A glutamate on one of the target's helices sits in the middle of this binding site, with acidic neighbors and a leucine on one side and a proline-rich loop on the other. The target is a 2Fe-2S ferredoxin-type domain-containing protein from Myxococcales, possibly a single domain of it, and the binder is a nanobody. All structures and outcomes here are computed predictions, with no experimental check.

Target sequence: MPEITFESSDGSQKKTVNAPEGGALADLCDDHAAPIPFSCRSASCATCHIEVIEGADALLPPEEEELDVLDAVCSKPPKYRLACCAKLRAGAGKVIVRAQNEY

Starting nanobody: EVQLVESGGGLVQAGGSLRLSCAASGFTISDNNMYWYRQAPGKEREWVAAIASSGKTYYADSVKGRFTISRDNSKNTVYLQMNSLKPEDTAVYYCNVVLRYDSYYYDDYWGQGTQVTVSS

Computed backbone of the complex, before any changes:
């Protein structure tokens, strides 16, 4: 069962979402009030920077715009992603991500 | 029918080099982002390198400066040149493409993998 847990940067808030068809992490966060901060939502900042604690291969691979932002902030996939660019694969297993920033 | 077939794996001593190939059929590699992943025993599969449709290349920290992804569009083949190999590079290496049809629908294809073993 595809399941993703979103954790706040200090670990004080967690939200677990069942997403059997996958989907954009930004949409899942919006729909379920997950504790991941967003700003630009267009790969022009790093506010939605996340660490992938578990299940990195369950996210679609990063595309060029995401890779360029991650490189600019000295972060590297697969350990680090931008939640505004990330999509959960359909049928994915368990995934845990943790925000690197606060609102 | 979409197929990805990896080859070029084998046993090599630390410090050595290998070149992996991913022969693609059923789609055009230059229209897509192409990826290499690897999976060591007991670990999650991890991304290693990418070549975007633009030709720009990207690497995981663990391989940057040692591995080079490239492609030959006339042969519809992606390569991974692996230099200065370390025992921790031992893994099955997979080629991957995500073919997107629209904002909601995509197909995710993987090769069967090729084993790379680096001995000390």
């Amino acid at each position: 069962m595809p399941e993703i847990t979103f954790e706040s940067s200090d670990g004080s808030q967690k939200k677990t979402v069942n997403a059997p068809e996958g989907g954009a992490l930004a949409d899942l966060c919006d729909d379920h009030a997950a504790p991941i901060p967003f700003s630009c939502r267009s790969a022009s900042c790093a506010t939605c920077h996340i660490e992938v604690i578990e299940g990195a291969d369950a996210l679609l691979p990063p595309e060029e715009e995401e890779l360029d932002v991650l490189d600019a902030v000295c972060s590297k996939p697969p350990k680090y992603r931008l939640a505004c660019c990330a999509k959960l694969r359909a049928g994915a297993g368990k995934v845990i991500v943790r925000a690197q920033n606060e609102y | 029918e979409v197929q990805l077939v990896e080859s070029g794996g084998g046993l090599v001593q630390a410090g050595g080099s290998l070149r992996l190939s991913c022969a693609a059929s059923g789609f055009t590699i230059s229209d897509n982002n192409m990826y290499w992943y690897r999976q060591a025993p007991g670990k999650e599969r991890e991304w290693v390198a990418a070549i975007a449709s633009s030709g720009k290349t990207y690497y995981a920290d663990s391989v940057k400066g040692r591995f080079t992804i490239s492609r030959d569009n006339s042969k519809n083949t992606v390569y991974l040149q692996m230099n200065s190999l370390k025992p921790e590079d031992t893994a099955v290496y997979y080629c991957n493409v995500v073919l997107r049809y629209d904002s909601y629908y995509y197909d995710d294809y993987w090769g069967q993998g090729t084993q790379v073993t680096v001995s000390s």

Numbering runs sequentially along each chain, without an antibody numbering scheme. That glutamate is E64, and the nanobody's CDR2 lies against it and the nearby L67 and D68. CDR1 and CDR3 cover the target's L60–E63 loop, with CDR3 also reaching K87 and R89. Each step makes substitutions in the baseline, the best design so far, and is judged against it.

## Step 1: A52R

The predicted consequence of A52R is weakened binding. The small CDR2 alanine rests against the target's E64, so arginine might seem a natural partner, but the variant cannot be placed reliably on the target. Opposite charge alone is evidently not enough here, and the starting design stays.

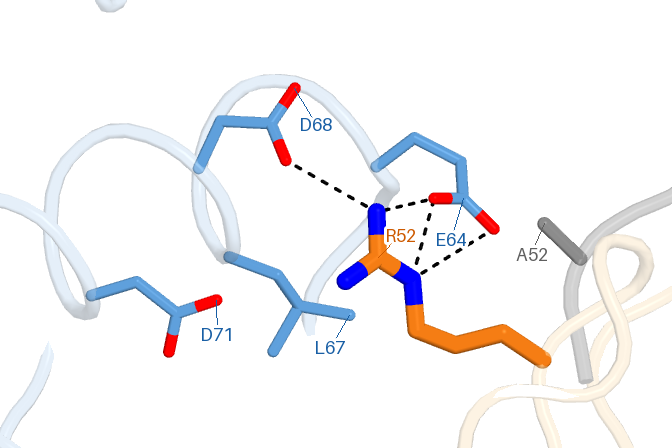
A52R near target E64, L67, D68 and D71, with the old side chain gray, the new one orange and target residues blue. Only one of the repeated predictions is pictured each time, with dashes for its possible hydrogen bonds; the text counts only contacts that most of the models share.

## Step 2: S54E

Once S54E is made, the modelled interaction is undermined. The CDR2 serine donates a hydrogen bond to the target's E64, whereas glutamate would bring one negative charge up to another. That repulsion may be why no dependable complex emerges, and the serine is kept.

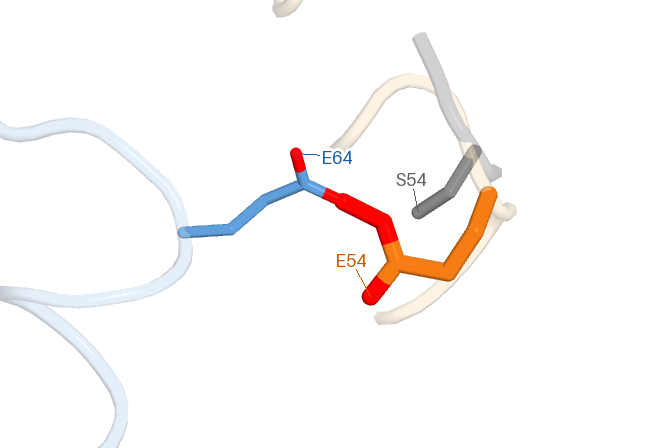
S54E beside target E64.

## Step 3: S54R and Y106N

When you put S54R and Y106N into the binder, predicted affinity falls. The pair replaces the serine bonded to target E64 and the CDR3 tyrosine lying against target L60. With the binding mode now uncertain, either could be responsible, and neither is retained.

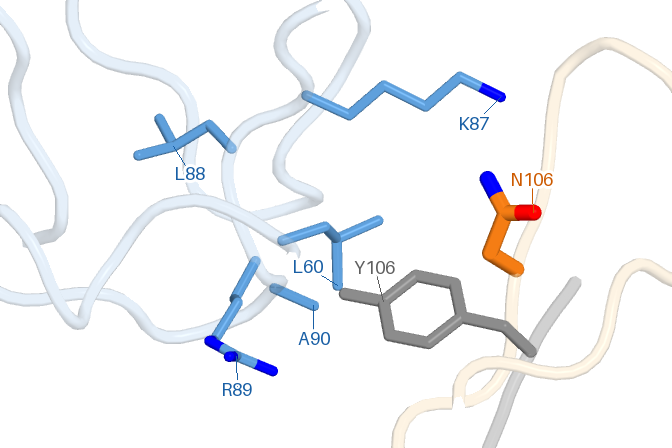
Y106N among target L60, K87, L88, R89 and A90.

## Step 4: A52Y

Upon A52Y, the complex is predicted to form far more readily. Where alanine meets only the target's E64, tyrosine lies across E63, E64 and L67 and hydrogen bonds to the backbone of P62. Its ring probably fills space the alanine leaves empty, with the hydroxyl anchoring it.

The surroundings shift too. The binder's N33 and Y37 gain hydrogen bonds to target E63 and R89, respectively, while its R45 comes close to the like-charged R89. Binder Y58 loses touch with target E64 and its hydrogen bond to D68, and binder W47 leaves target P77. This design becomes the baseline.

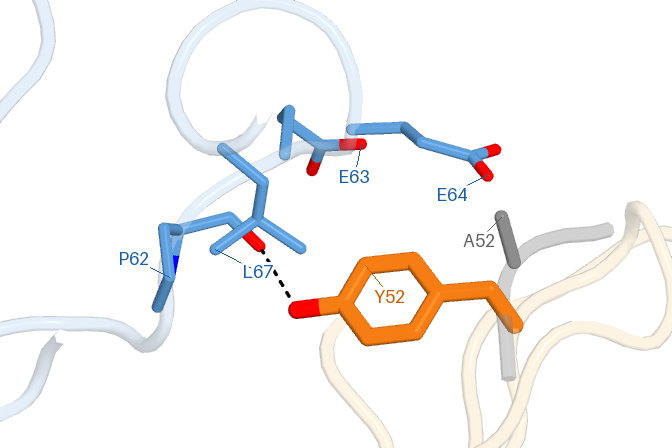
A52Y with target P62, E63, E64 and L67.

## Step 5: K56R and Y58I

The calculations indicate that K56R with Y58I favors complex formation. In the baseline, the CDR2 lysine only grazes the target's E64. Arginine lies along E64 and L67 and forms salt bridges with E64, D68 and D71, its broad charged tip well suited to this acidic helix face. Isoleucine keeps the tyrosine's contact with target L67. The contacts point toward arginine, but the two substitutions are not separated, and both join the baseline.

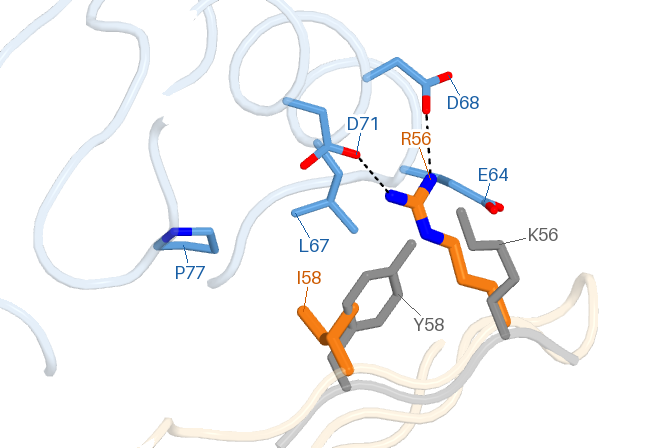
K56R and Y58I with target E64, L67, D68, D71 and P77.

## Step 6: R56H and D108Y

For R56H with D108Y, the expected consequence is greatly weakened binding. Histidine is shorter than arginine and mostly uncharged, a poor stand-in against the target's acidic helix, while tyrosine cannot reproduce the salt bridge from CDR3's D108 to target R89. The model finds no convincing placement, and the pair is dropped.

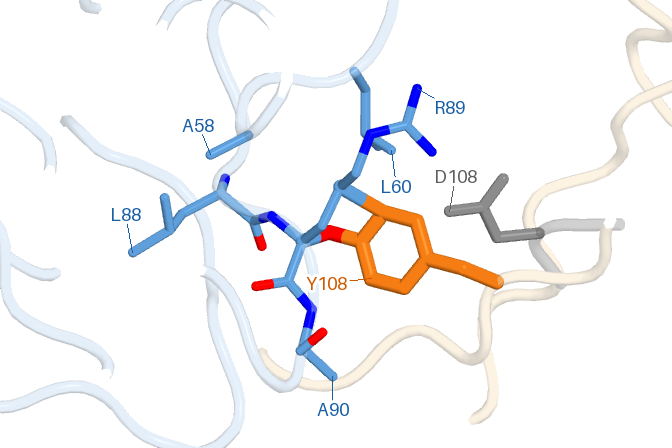
D108Y near target A58, L60, L88, R89 and A90.

## Step 7: Y52D and Y106K

Once Y52D and Y106K are made, the predicted interaction is severely undermined. Aspartate replaces the ring lying over target E63 and E64 with a charge likely to repel them, and lysine removes the aromatic cover from target L60. No trustworthy complex remains to show which matters more, and the baseline stands.

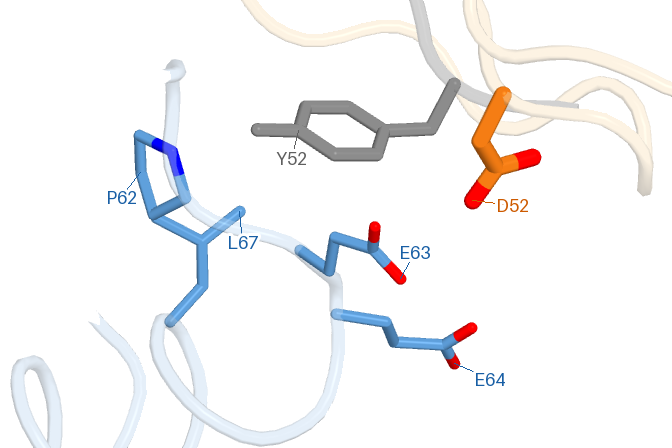
Y52D with target P62, E63, E64 and L67.

## Step 8: Y35R and R56F

With Y35R and R56F in the binder, computed affinity falls sharply. The CDR1 tyrosine sits against the target's P61, a typical pairing of aromatic ring and proline, and phenylalanine cannot supply R56's salt bridges to the target helix. Either loss could explain why the binding mode is unresolved. Both substitutions are discarded.

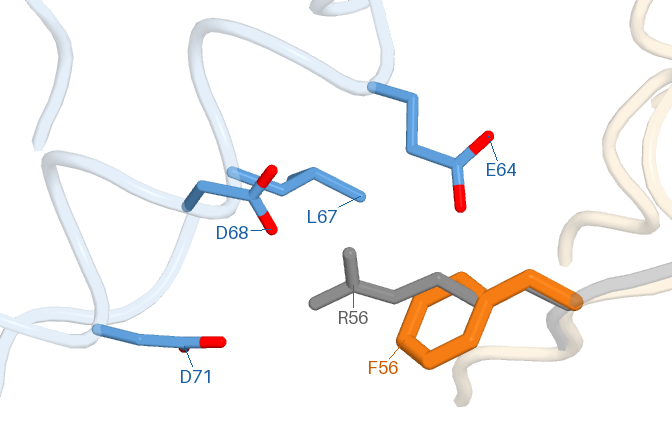
R56F, laid onto the earlier design's pose, near target E64, L67, D68 and D71.

## Step 9: Y52A and R56K

Upon Y52A and R56K, the modelled complex forms far less readily, with no reliable arrangement. These reversions leave I58 as the only difference from the start. Lysine preserves the positive charge, but that and I58 apparently cannot make up for losing both the ring beside target P62 and arginine's spread across the helix. The baseline is unchanged.

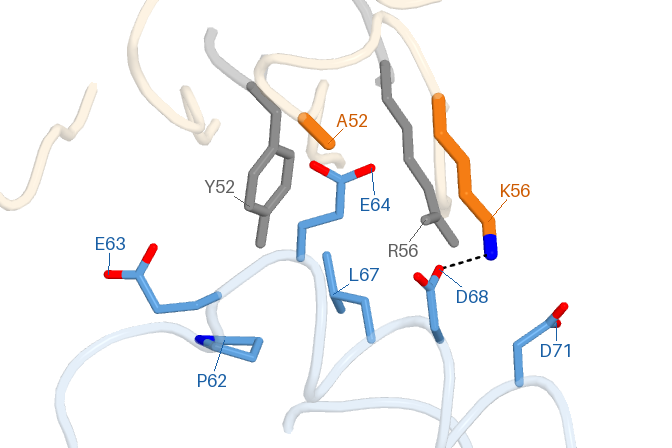
R56K and Y52A with target P62, E63, E64, L67, D68 and D71.

## Step 10: Y52G and Y106S

The calculations indicate that Y52G with Y106S strongly disfavors complex formation. Glycine offers no side chain to the target's P62–E64 stretch or L67, and serine offers little to its L60. The nanobody no longer settles convincingly, plausibly because so much contact surface is gone, so both tyrosines stay.

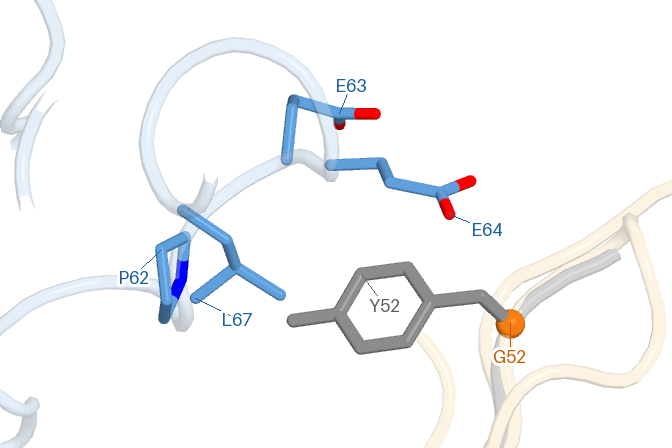
Y52G, laid onto the earlier design's pose, with target P62, E63, E64 and L67.

## Step 11: Y52I and R100N

The predicted consequence of Y52I with R100N is much weaker binding. Isoleucine still touches target E64 and L67 but loses E63 and the hydrogen bond to P62. In CDR3, R100 forms a salt bridge with target E63 and a hydrogen bond to the P61 backbone, whereas asparagine makes no lasting contact. Binder R56 also lets go of target E64.

New backbone-mediated hydrogen bonds, from binder Y101 to target K87 and binder Y106 to target L88, apparently do not compensate. The pair is set aside.

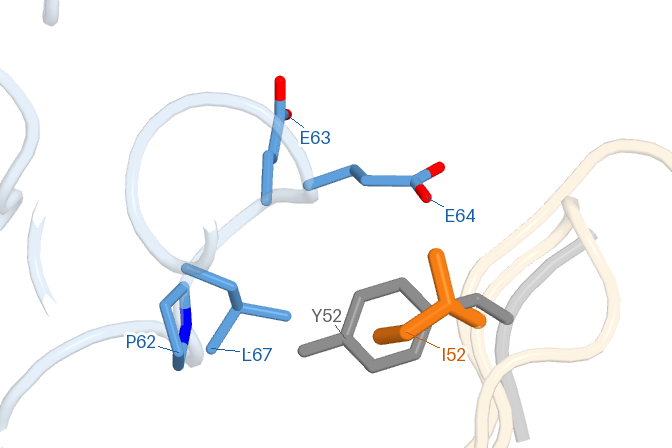
Y52I with target P62, E63, E64 and L67.

## Step 12: R100Y

Once R100Y is made, the modelled interaction is about as good as in the baseline. Tyrosine gives up the bonds to target E63 and P61 and only brushes L60, E63 and K87. The contacts do not explain why this costs so little, though it suggests that arginine is dispensable here. Without a clear gain, the baseline stays.

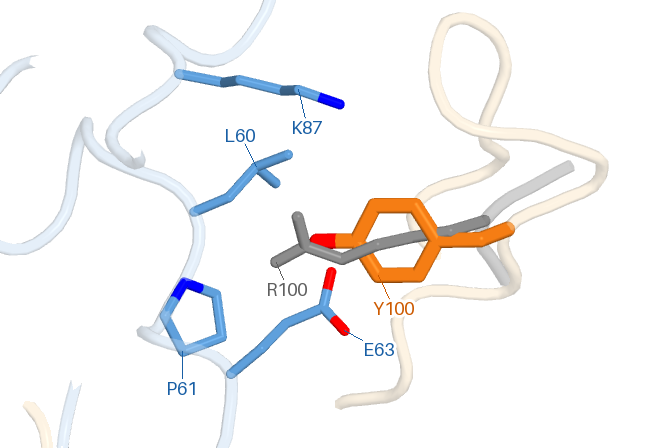
R100Y near target L60, P61, E63 and K87.

## Step 13: Y52F and R56M

When you introduce Y52F and R56M, predicted affinity falls. Phenylalanine keeps the ring against target E63, E64 and L67 but lacks the hydroxyl that bonds to P62. Methionine touches target E64 without any of arginine's salt bridges. Binder R45 gains contact with target D57, but the variant is not kept. The drop is milder than with the nonaromatic replacements of Y52, hinting that the ring itself is valuable, although the accompanying substitutions differ.

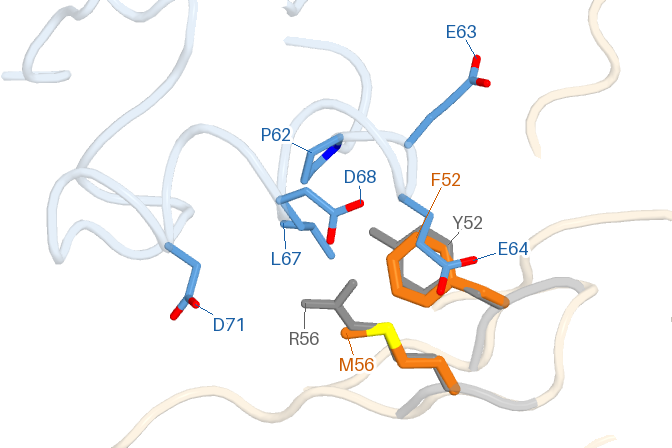
Y52F and R56M with target P62, E63, E64, L67, D68 and D71.

## Step 14: V98I and D108N

Upon V98I and D108N, the complex is expected to form less readily. In CDR3, isoleucine meets the same target residues as valine, L60 and P61. Neutral asparagine loses the salt bridge and hardly reaches target R89, which also loses contact with binder W110. The missing charge is the likelier cause, though it is not tested alone. Neither substitution is carried forward.

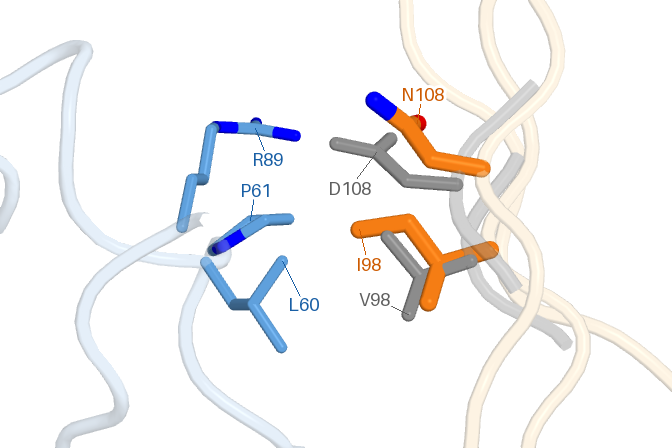
V98I and D108N with target L60, P61 and R89.

## Step 15: Y52K and R100H

The calculations indicate that Y52K with R100H heavily disfavors complex formation. The pair replaces both binder side chains lying against target E63, and no credible placement results. Since position 100 can tolerate losing arginine, suspicion falls on lysine, which would be a poor substitute for the ring and hydroxyl at 52. The baseline holds.

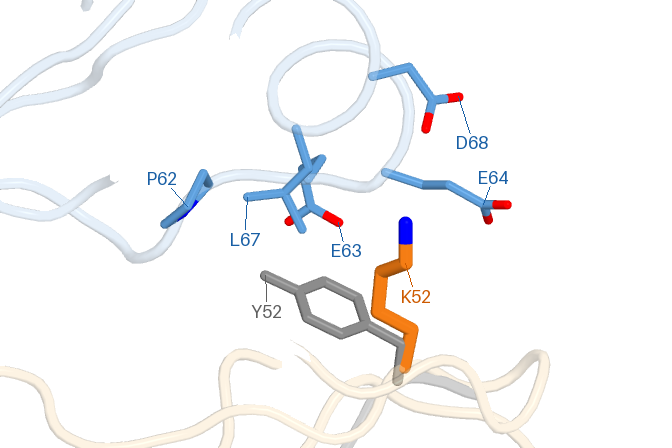
Y52K with target P62, E63, E64, L67 and D68.

## Step 16: R100Y and D108E

For R100Y with D108E, the predicted consequence is strengthened binding. Tyrosine gives up arginine's polar bonds but now rests against target E63. Glutamate keeps the salt bridge to target R89 and, being longer than aspartate, also lies against that residue. Binder R45 gains contact with target D57 and binder E44 moves away from its like charge, while binder V98 and W110 lose target L60 and R89, respectively.

Because R100Y alone is about neutral on the same baseline, the gain probably comes from D108E or from its cooperation with the tyrosine. Both enter the baseline.

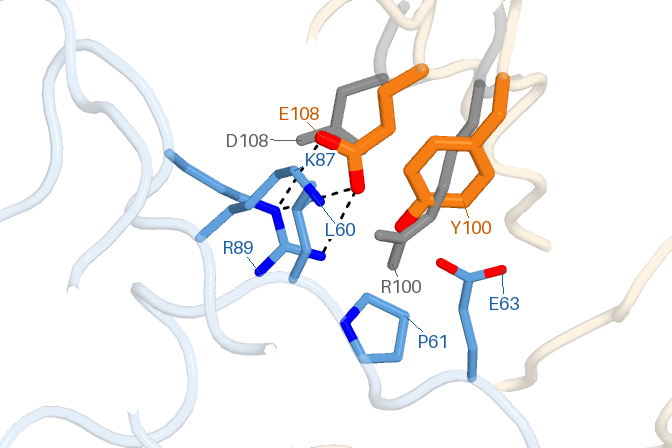
R100Y and D108E with target L60, P61, E63, K87 and R89.

## Step 17: N96R

Once N96R is made, the computed interaction is badly undermined. The CDR3 asparagine scarcely meets the target's P61. Arginine makes fuller contact there but brings positive charge close to target R89, which loses its hydrogen bond to binder Y37. Binder Y100 shifts from target E63 to L60, and binder R45 no longer lies against target D57. Repulsion and crowding likely outweigh a regained hydrogen bond from binder N33 to target E63, so N96 stays.

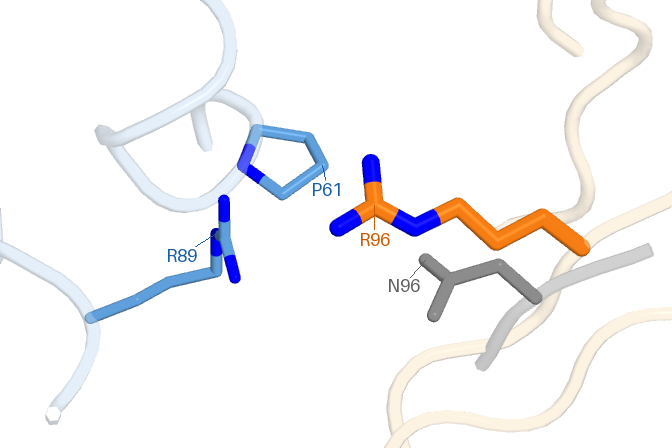
N96R with target P61 and R89.

## What the target wants

The best design is that of step 16, carrying A52Y, K56R, Y58I, R100Y and D108E. It is predicted to bind far better than the start, with moderate confidence in the modelled interface.

Final nanobody: EVQLVESGGGLVQAGGSLRLSCAASGFTISDNNMYWYRQAPGKEREWVAAIYSSGRTIYADSVKGRFTISRDNSKNTVYLQMNSLKPEDTAVYYCNVVLYYDSYYYDEYWGQGTQVTVSS

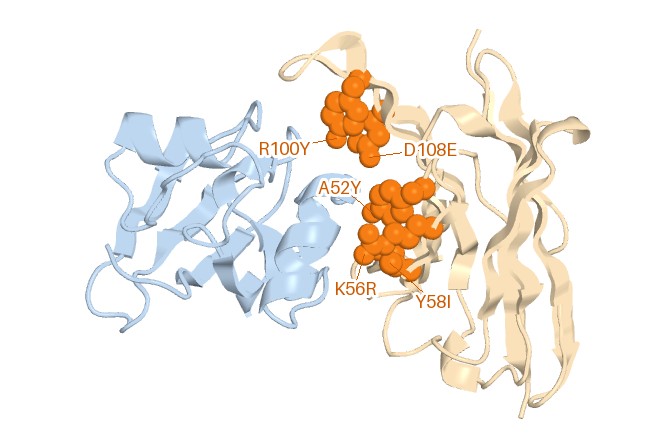
The whole final complex, with the target pale blue, the binder pale orange and side chains that differ from the start as orange spheres.

The predictions favor, above all, tyrosine at binder position 52, spanning target E63, E64 and L67 and bonding to the P62 backbone. Beside it they favor serine at 54 for target E64 and arginine at 56 for the acidic helix, with isoleucine at 58 covering L67. Target R89 is best met by an acid at binder position 108, preferably glutamate when 100 is tyrosine. Binder Y35, V98 and Y106 supply nonpolar cover for target L60 and P61, though none is tested alone.

The predictions argue against small or charged residues at binder position 52, glutamate at 54, removing the charge at 56 or 108, and arginine at 96, close to the target's own R89.